The target is a bacterial anti-sigma factor antagonist.

Target sequence: MSLKVNVEEKSGDVFVFTMAGSIDSDTYKILDDKVMPILDAGAKVAIFDMGGVEYISSMGLNTIFKVQRSLDKTNGTFMMTNIQPQVKKVFDIVKALPSMKVFETIEEVDAYLYKIQQDELEKGNRPL

Starting antibody Fv, with each chain numbered sequentially: VH: QVQLVESGGGLVKPGGSLRLSCVSSGFKFEKFHMSWVRQAPGGGLEWVANIDDDGSKIYYVDSVKGRFTSSRDNTKNSLFLQLNSLRAEDTGIYYCTRPGFLFSNWGQGTLVTVSS VL: DVVLTQSPLSLPVILGQPASISCRSSQSLVFKKGIIFLNWFQQRPGQSPRRLIYKASNRASGVPERFSGSGSGTDFTLEISRVEAEDVGIYYCMQDLQYPYTFGQGTKVEIK

Folding the sequences together gives this model.
Amino acid sequence: MSLKVNVEEKSGDVFVFTMAGSIDSDTYKILDDKVMPILDAGAKVAIFDMGGVEYISSMGLNTIFKVQRSLDKTNGTFMMTNIQPQVKKVFDIVKALPSMKVFETIEEVDAYLYKIQQDELEKGNRPL
Amino acid sequence: QVQLVESGGGLVKPGGSLRLSCVSSGFKFEKFHMSWVRQAPGGGLEWVANIDDDGSKIYYVDSVKGRFTSSRDNTKNSLFLQLNSLRAEDTGIYYCTRPGFLFSNWGQGTLVTVSS
Amino acid sequence: DVVLTQSPLSLPVILGQPASISCRSSQSLVFKKGIIFLNWFQQRPGQSPRRLIYKASNRASGVPERFSGSGSGTDFTLEISRVEAEDVGIYYCMQDLQYPYTFGQGTKVEIK
């Protein structure tokens, strides 16, 4: 199975990446090539909608960690939502989830983005 | 199914107090910031307060500062608004809301009437 | 405070015809990078308000395609391309650029 990655810019520097398929040694570069140029251009928030992701390998995990590290360097925010149970188990085995912003639903992400935008306006910063 | 149910409204004299409650269900309440909005007789809407997901940051419209206090109990899925030193102009329907861009929810409202 | 002025305040409409509501802000609702902090809400008779539009032109989830928002700066418009009976109610614009958040005075839409 291949991997498809669709990207949508919400408001400001906020991007949602919707994925379907498998993130493995054959496909991780598709994800990397889609995401990293957007992060390198200064995106502040990247959201991975993992609802269509059925499998993740160690190369897939490494790509996810690379994205998180890139955003950490710029004081950006990396979030994931809709992680399927079998994929969540892989993250649990490597104990990755406590260090990541993971939401169970897109409604939670939507509310979080709204709150963050209002907090940044109060500080005089660019909204997310 | 997301639900927000307000209660605690009623008739009270000027200078009195009421405590409004909003009980939520159908979502993980502790993950969401919340708001209070009121609607005056005749239809006008007024934002009253915002409260963060953990209750640490709370913002009020100037007309209610020092008189109204919002709080939340995330273990009971509940949002509160304490109304003190009530005035006739506080009369209206008070809505509990879960704000968002794509998704937002409002309760049915609870009526507060401030009259001699 | 940001003042929002709606026009008209009463809008009789004909089923199947278009309808348009204006909202004017006392100051620009455009922030850095062109982000616009204007929202539209609908309140049907006997119901609580619901969001229709956020950021001037984006429909909230579940909002029919016949609703569209436009505008920038201080002048904004909500359009209903073909009015249906369920569209009766009061429509409010709302800004969330700065505290206190404020609403327009409302536009009552009624079937002629």

All structures and binding outcomes here are computer predictions, not measurements.

Problem: What do heavy-chain p.His33Tyr and p.Pro99Asn do in a starting design whose placement is too uncertain to assign either residue a contact?

Solution: The pair is computed to be favorable and becomes the template. Tyr33 rests against target Tyr114, Lys115 and Gln118, while Asn99 hydrogen-bonds to target Tyr114. A broad ring and a small polar neighbor plausibly suit this helix face, though their contributions cannot be separated.

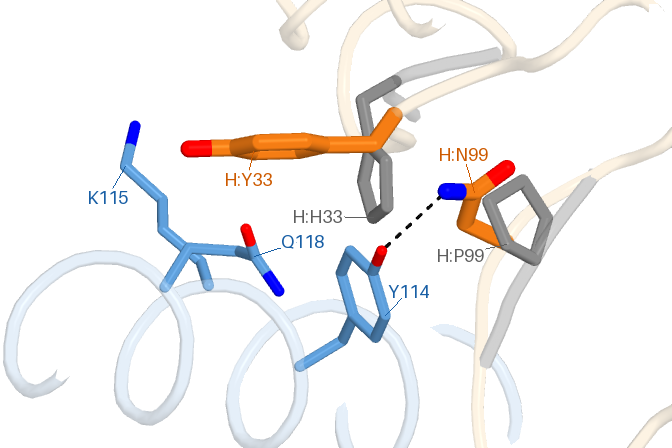
Heavy-chain p.His33Tyr and p.Pro99Asn, superimposed near target Tyr114, Lys115 and Gln118, with old side chains gray, new ones orange and target residues blue. The close-ups each come from a single predicted structure, whose polar contacts are dashed; the text goes by what most predictions agree on, which may be fewer bonds.

Problem: Heavy-chain Lys31 grazes target Ala111, and heavy-chain Leu102 lies against target Asp110, bonding to it through the backbone. How do p.Lys31Leu and p.Leu102Met fare?

Solution: They are computed to be favorable, and both are kept. Leu31 meets target Glu108. Met102 retains the Asp110 contacts and reaches target Lys10, perhaps because its unbranched chain extends further. Light-chain Asn58 also gains a hydrogen bond to the backbone of target Ser11.

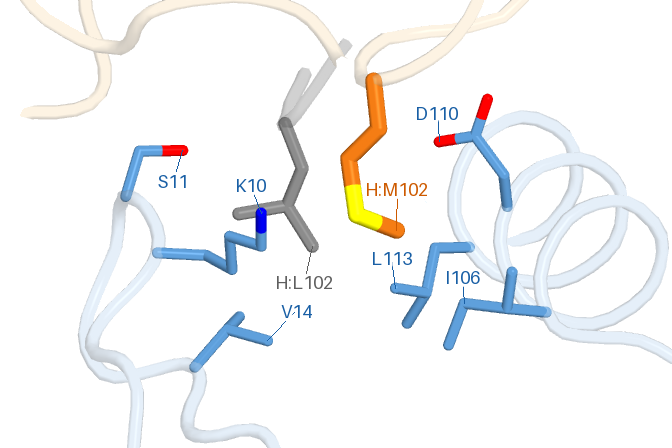
Heavy-chain p.Leu102Met near target Lys10, Ile106 and Asp110.

Problem: What about heavy-chain p.Asn50Asp and p.Gly100Glu with light-chain p.Lys55Glu and p.Asn58Ser? Asn50 skims target Tyr114, Gly100 target Asp110 and Tyr114, and Lys55 target Ser11 and Gln117. Asn58 has its bond to Ser11.

Solution: This set is computed to be strongly unfavorable, with no reliable pose. Three mutations add negative charge facing an acid-rich target, and a side chain at position 100 may also crowd the helix.

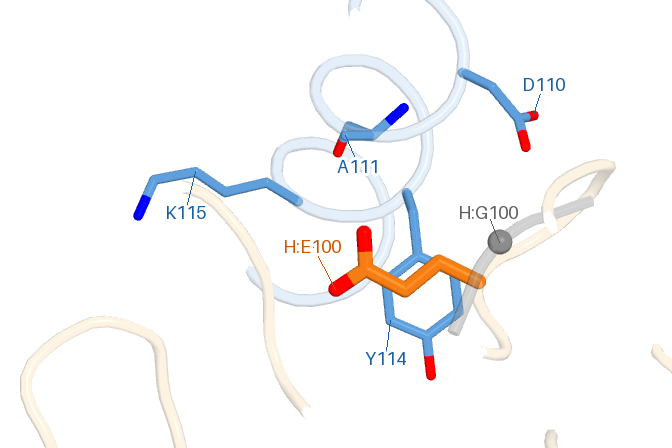
Heavy-chain p.Gly100Glu, superimposed near target Asp110 and Tyr114.

Problem: Light-chain Phe31 covers target Glu120, Leu121 and Gly124, and light-chain Tyr99 leans on target Arg126. What follows from p.Phe31Asp and p.Tyr99Phe?

Solution: The result is computed to be roughly neutral, so the template stands. Asp31 only brushes target Leu121, and Phe99 target Arg126. Light-chain Asn58 loses its hydrogen bond, but a new salt bridge from light-chain Lys33 to target Glu120 may compensate.

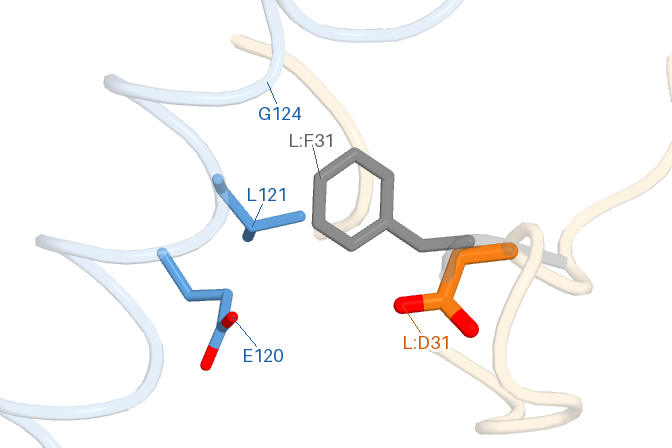
Light-chain p.Phe31Asp near target Glu120, Leu121 and Gly124.

Problem: How do heavy-chain p.Tyr33Lys, p.Gly100His and p.Phe103His combine with light-chain p.Tyr99Asp? Tyr33 covers target Tyr114, Lys115 and Gln118, and Gly100 skims target Asp110 and Tyr114. Phe103 lies on target Ile106, Glu107 and Asp110, and Tyr99 on target Arg126.

Solution: Together they are computed to be highly unfavorable, and no dependable pose remains. Lys33 may repel target Lys115, and Gly100 again gives way to something bulkier, but neither mutation is isolated.

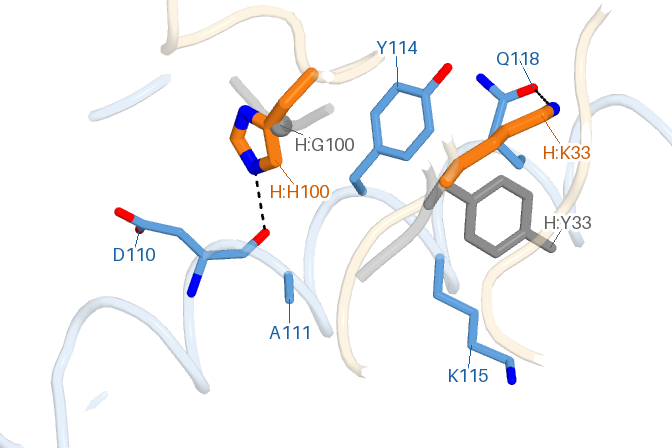
Heavy-chain p.Tyr33Lys and p.Gly100His near target Asp110, Tyr114 and Lys115.

Problem: Light-chain Asp96 has a glancing contact with target Leu121, while light-chain Tyr99 rests on target Arg126. What is the effect of p.Asp96Gly and p.Tyr99Phe?

Solution: The pair is computed to be unfavorable. Local contacts persist, but despite gains elsewhere, heavy-chain Asn99 and Phe101 lose hydrogen bonds to target Tyr114 and Asp110, respectively. Glycine may loosen the light-chain loop and shift its neighbors.

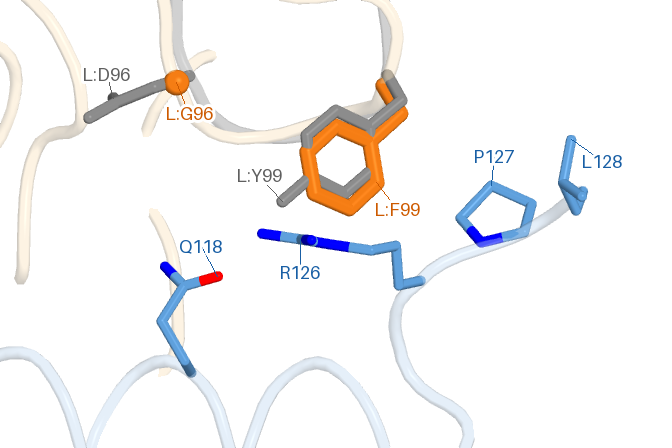
Light-chain p.Asp96Gly and p.Tyr99Phe near target Gln118 and Arg126.

Problem: What happens with heavy-chain p.Asn99Gly plus light-chain p.Phe37Ile and p.Leu97Ile? Asn99 bonds to target Tyr114, Phe37 presses on target Gln117 and Leu121, and Leu97 brushes target Leu121 and Arg126.

Solution: The trio is computed to be severely unfavorable, leaving the binder's position uncertain. Shrinking two side chains that contact the target helix probably removes too much support.

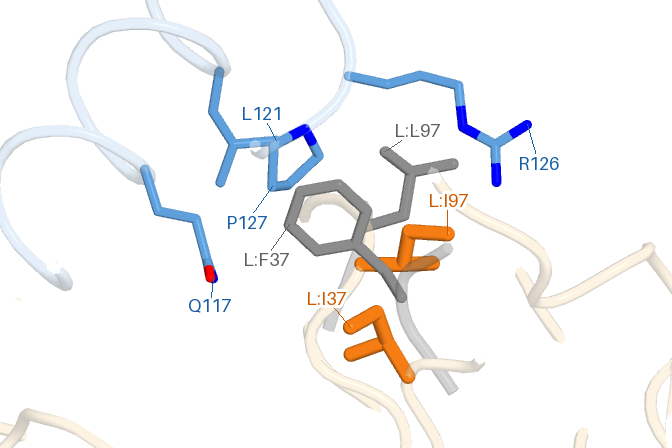
Light-chain p.Phe37Ile and p.Leu97Ile near target Gln117, Leu121 and Arg126.

Problem: Light-chain Tyr99 sits on target Arg126, and light-chain Tyr101 grazes target Tyr114, Gln118 and Arg126. What do p.Tyr99Phe and p.Tyr101Trp change?

Solution: They are computed to make little difference and are not kept. Phe99 has no lasting contact, and Trp101 only skims target Tyr114 and Gln118, suggesting that both positions are peripheral.

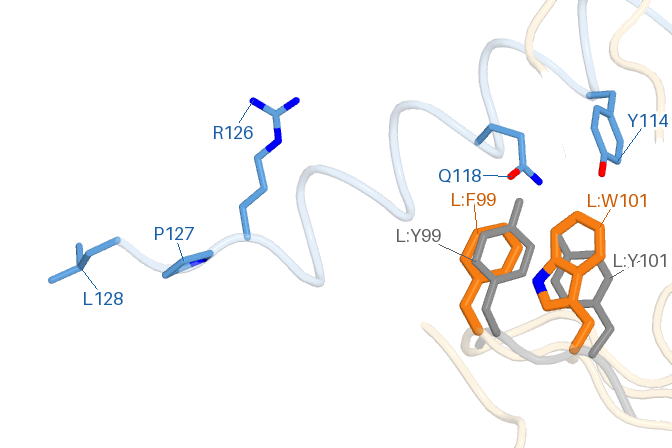
Light-chain p.Tyr99Phe and p.Tyr101Trp near target Tyr114, Gln118 and Arg126.

Problem: Heavy-chain Ser104 makes no consistent target contact. How does p.Ser104Gln fare?

Solution: This lone mutation is computed to be favorable and joins the template. Gln104 also stays clear of the target, so it presumably acts through loop shape. Heavy-chain Phe101 gains contact with target Ser11 and a backbone-to-backbone bond with target Asp110, and heavy-chain Lys28 reaches target Glu108. Heavy-chain Asn99 loses its hydrogen bond, which appears dispensable.

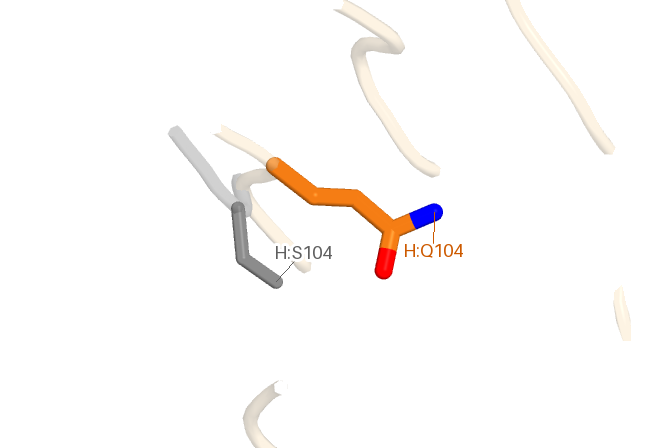
Heavy-chain p.Ser104Gln, with no target residue near enough to draw.

Problem: What comes of heavy-chain p.Phe103Glu with light-chain p.Asn58Thr and p.Tyr101Trp? Phe103 lies on target Ile106, Glu107 and Asp110, bonding to the last through its backbone. Asn58 meets target Ser11, and Tyr101 brushes target Gln118.

Solution: Computed to be favorable, all three carry forward. Glu103 gives up the packing but keeps the backbone bond, Thr58 adds target Lys10, and Trp101 remains marginal. Heavy-chain Arg98 gains a salt bridge to target Glu107. These gains may outweigh the lost ring.

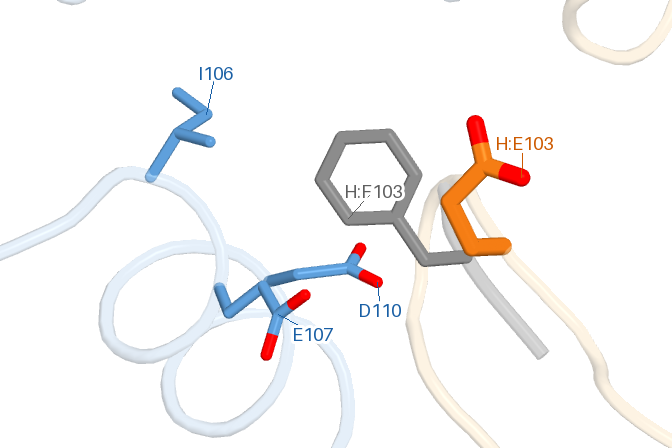
Heavy-chain p.Phe103Glu near target Ile106, Glu107 and Asp110.

Problem: How do heavy-chain p.Lys28Tyr, p.Lys57His and p.Phe101Met play out? Lys28 forms salt bridges with target Glu104 and Glu108, and Lys57 with target Glu122. Phe101 nestles among target Ser11, Val14, Leu113, Tyr114 and Gln117, with its backbone bonded to target Asp110.

Solution: The combination is computed to be sharply unfavorable. Tyr28 bonds to the backbone of target Glu107, but the salt bridges vanish, and Met101 misses target Ser11 and Val14. Both lost charge pairing and a less filled pocket could contribute.

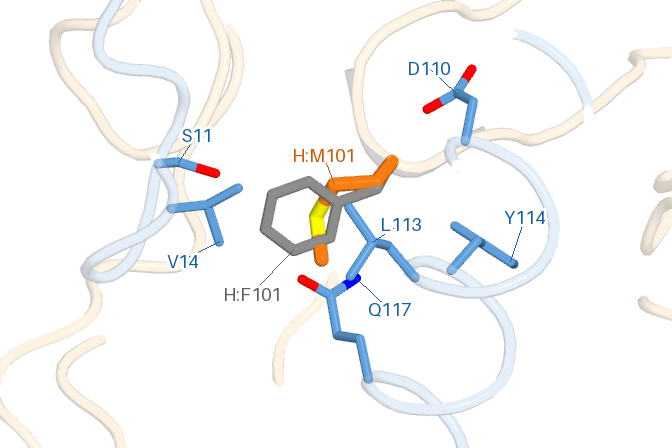
Heavy-chain p.Phe101Met near target Ser11, Val14, Leu113 and Tyr114.

Problem: Heavy-chain Tyr33 spans target Tyr114, Lys115 and Gln118, and heavy-chain Arg98 pairs with target Glu107. What do p.Tyr33Glu and p.Arg98Trp bring?

Solution: This exchange is computed to be unfavorable. Glu33 hydrogen-bonds to target Tyr114 but leaves the other two residues, and Trp98 finds no stable partner. The new bond apparently cannot repay the lost packing and salt bridge.

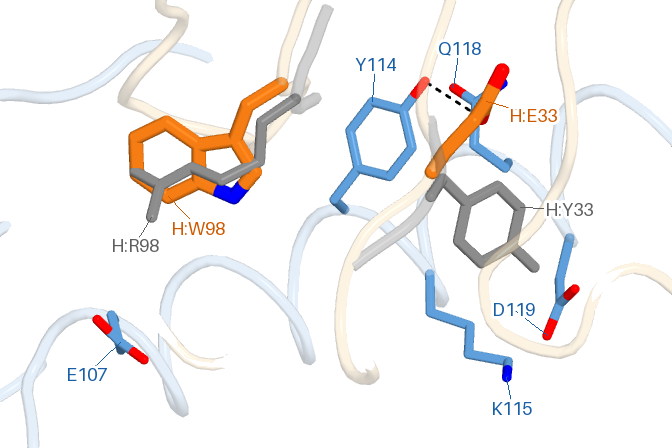
Heavy-chain p.Tyr33Glu and p.Arg98Trp near target Glu107, Tyr114 and Lys115.

Problem: What about heavy-chain p.Tyr33Leu with light-chain p.Phe31Ile and p.Gln98Tyr? Tyr33 spans target Tyr114, Lys115 and Gln118, Phe31 covers target Glu120, Leu121 and Gly124, and Gln98 grazes target Asn125.

Solution: The outcome is computed to be about even, and the template is unchanged. Leu33 still lies against target Tyr114, while Ile31 and Tyr98 make only faint contacts. An uncharged, hydrophobic side chain may be enough at heavy-chain position 33.

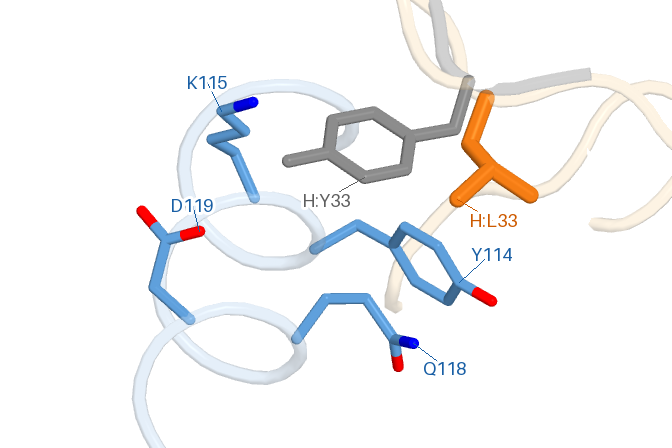
Heavy-chain p.Tyr33Leu near target Tyr114, Lys115 and Gln118.

Problem: Heavy-chain Phe32 rests on target Glu107 and Ala111, and heavy-chain Phe101 fills its pocket around target Val14 and Leu113. How do p.Phe32Tyr and p.Phe101Leu fare?

Solution: They are computed to be very unfavorable. Tyr32 bonds to the backbone of target Glu107, and Leu101 keeps its backbone bonds but loses target Ser11, Val14 and Gln117. As with methionine, the likely shortcoming is that only the ring spans the pocket, though neither replacement is tested alone.

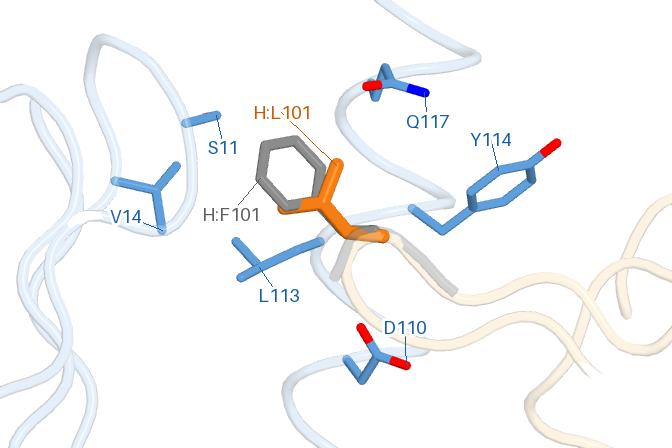
Heavy-chain p.Phe101Leu near target Ser11, Val14, Leu113 and Gln117.

Problem: What do heavy-chain p.Phe27Lys and light-chain p.Val30Leu, p.Ile35Thr and p.Ala56Val do? Phe27 brushes target Glu107, and the others have no regular contact.

Solution: All four are kept, as the group is computed to be favorable. None of the new residues holds onto the target, although light-chain Lys55 gains contact with target Ser11. The contacts offer no clear explanation.

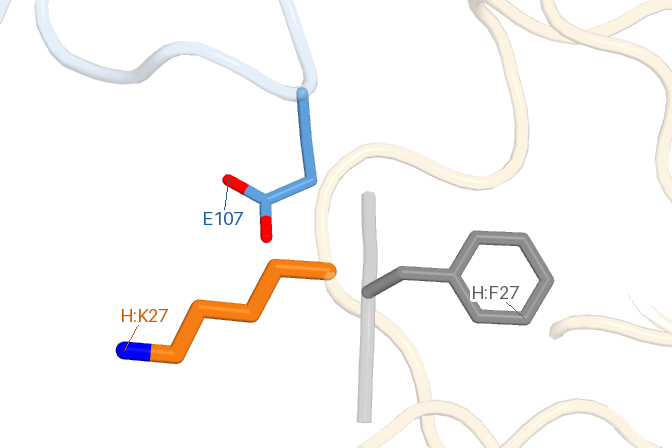
Heavy-chain p.Phe27Lys near target Glu107.

Problem: What follows from heavy-chain p.Arg98Glu and p.Glu103Val with light-chain p.Phe31Tyr and p.Phe37Ser? Arg98 now only skims target Glu107, and Glu103 has its backbone bond to target Asp110. Phe31 covers target Glu120, Leu121 and Gly124, and Phe37 target Gln117 and Leu121.

Solution: The set is computed to be markedly unfavorable. Val103 adds packing on target Glu107, but Tyr31 keeps only target Leu121, and Glu98 and Ser37 lose contact. Heavy-chain Lys28 also loses its salt bridge. Removing the Phe37 ring and reversing a charge near target glutamates are both plausible causes.

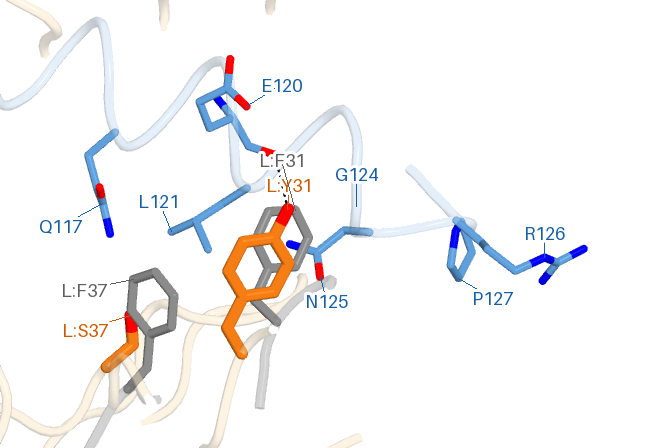
Light-chain p.Phe31Tyr and p.Phe37Ser near target Gln117, Glu120 and Leu121.

Problem: How do heavy-chain p.Glu30Arg, p.Asp52Asn and p.Met102Phe combine with light-chain p.Lys33Asn? Only Met102 has lasting contacts, with target Lys10, Ile106 and Asp110.

Solution: The change is computed to be essentially neutral and is not adopted. Phe102 retains those contacts and adds target Leu113, while the Asn33 backbone bonds to target Lys44. Position 102 seems to accept various large hydrophobic residues.

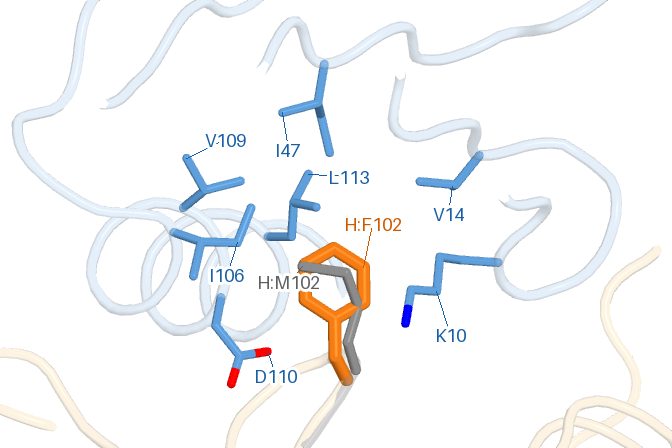
Heavy-chain p.Met102Phe near target Lys10, Ile106, Asp110 and Leu113.

The best design is the template from trial 15, which has a confidently modelled interface and is predicted to bind far better than the start.

Its sequence: VH: QVQLVESGGGLVKPGGSLRLSCVSSGKKFELFYMSWVRQAPGGGLEWVANIDDDGSKIYYVDSVKGRFTSSRDNTKNSLFLQLNSLRAEDTGIYYCTRNGFMEQNWGQGTLVTVSS VL: DVVLTQSPLSLPVILGQPASISCRSSQSLLFKKGTIFLNWFQQRPGQSPRRLIYKVSTRASGVPERFSGSGSGTDFTLEISRVEAEDVGIYYCMQDLQYPWTFGQGTKVEIK

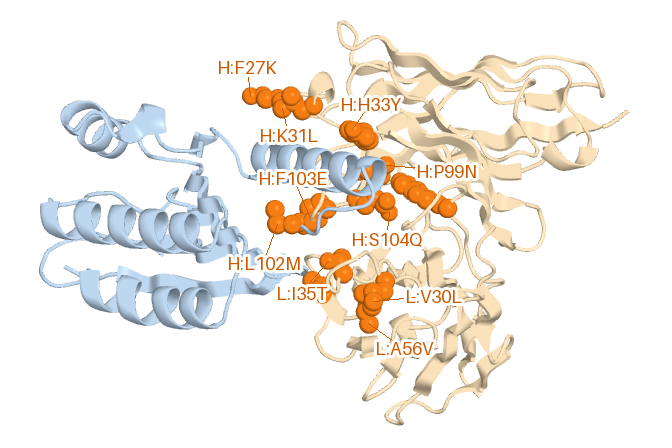
The final complex, with the target pale blue, the binder pale orange and side chains that differ from the start as orange spheres.

The predictions favor a binder that follows the target helix from Ile106 to Glu122 and reaches across to target Lys10, Ser11 and Val14. At the center, they favor phenylalanine at heavy-chain 101 against target Val14, Leu113, Tyr114 and Gln117, a large hydrophobic residue at heavy-chain 102, and backbone bonds from heavy-chain 101 to 103 to target Asp110. Target Tyr114 suits tyrosine or leucine at heavy-chain 33, with heavy-chain Asn99 alongside, and target Gln117 and Leu121 suit the ring of light-chain Phe37.

Around this core, heavy-chain Lys28 and Lys57 pair with target Glu108 and Glu122, heavy-chain Asp53 pairs with target Lys115, and light-chain Thr58 meets target Lys10 and Ser11. Light-chain position 31 is comparatively forgiving.

The predictions argue against replacing heavy-chain Phe101 or light-chain Phe37, enlarging heavy-chain Gly100, putting a charge at heavy-chain 33, or removing positive charges that face target glutamates. Each of these cautions is an inference from mutations made in combination.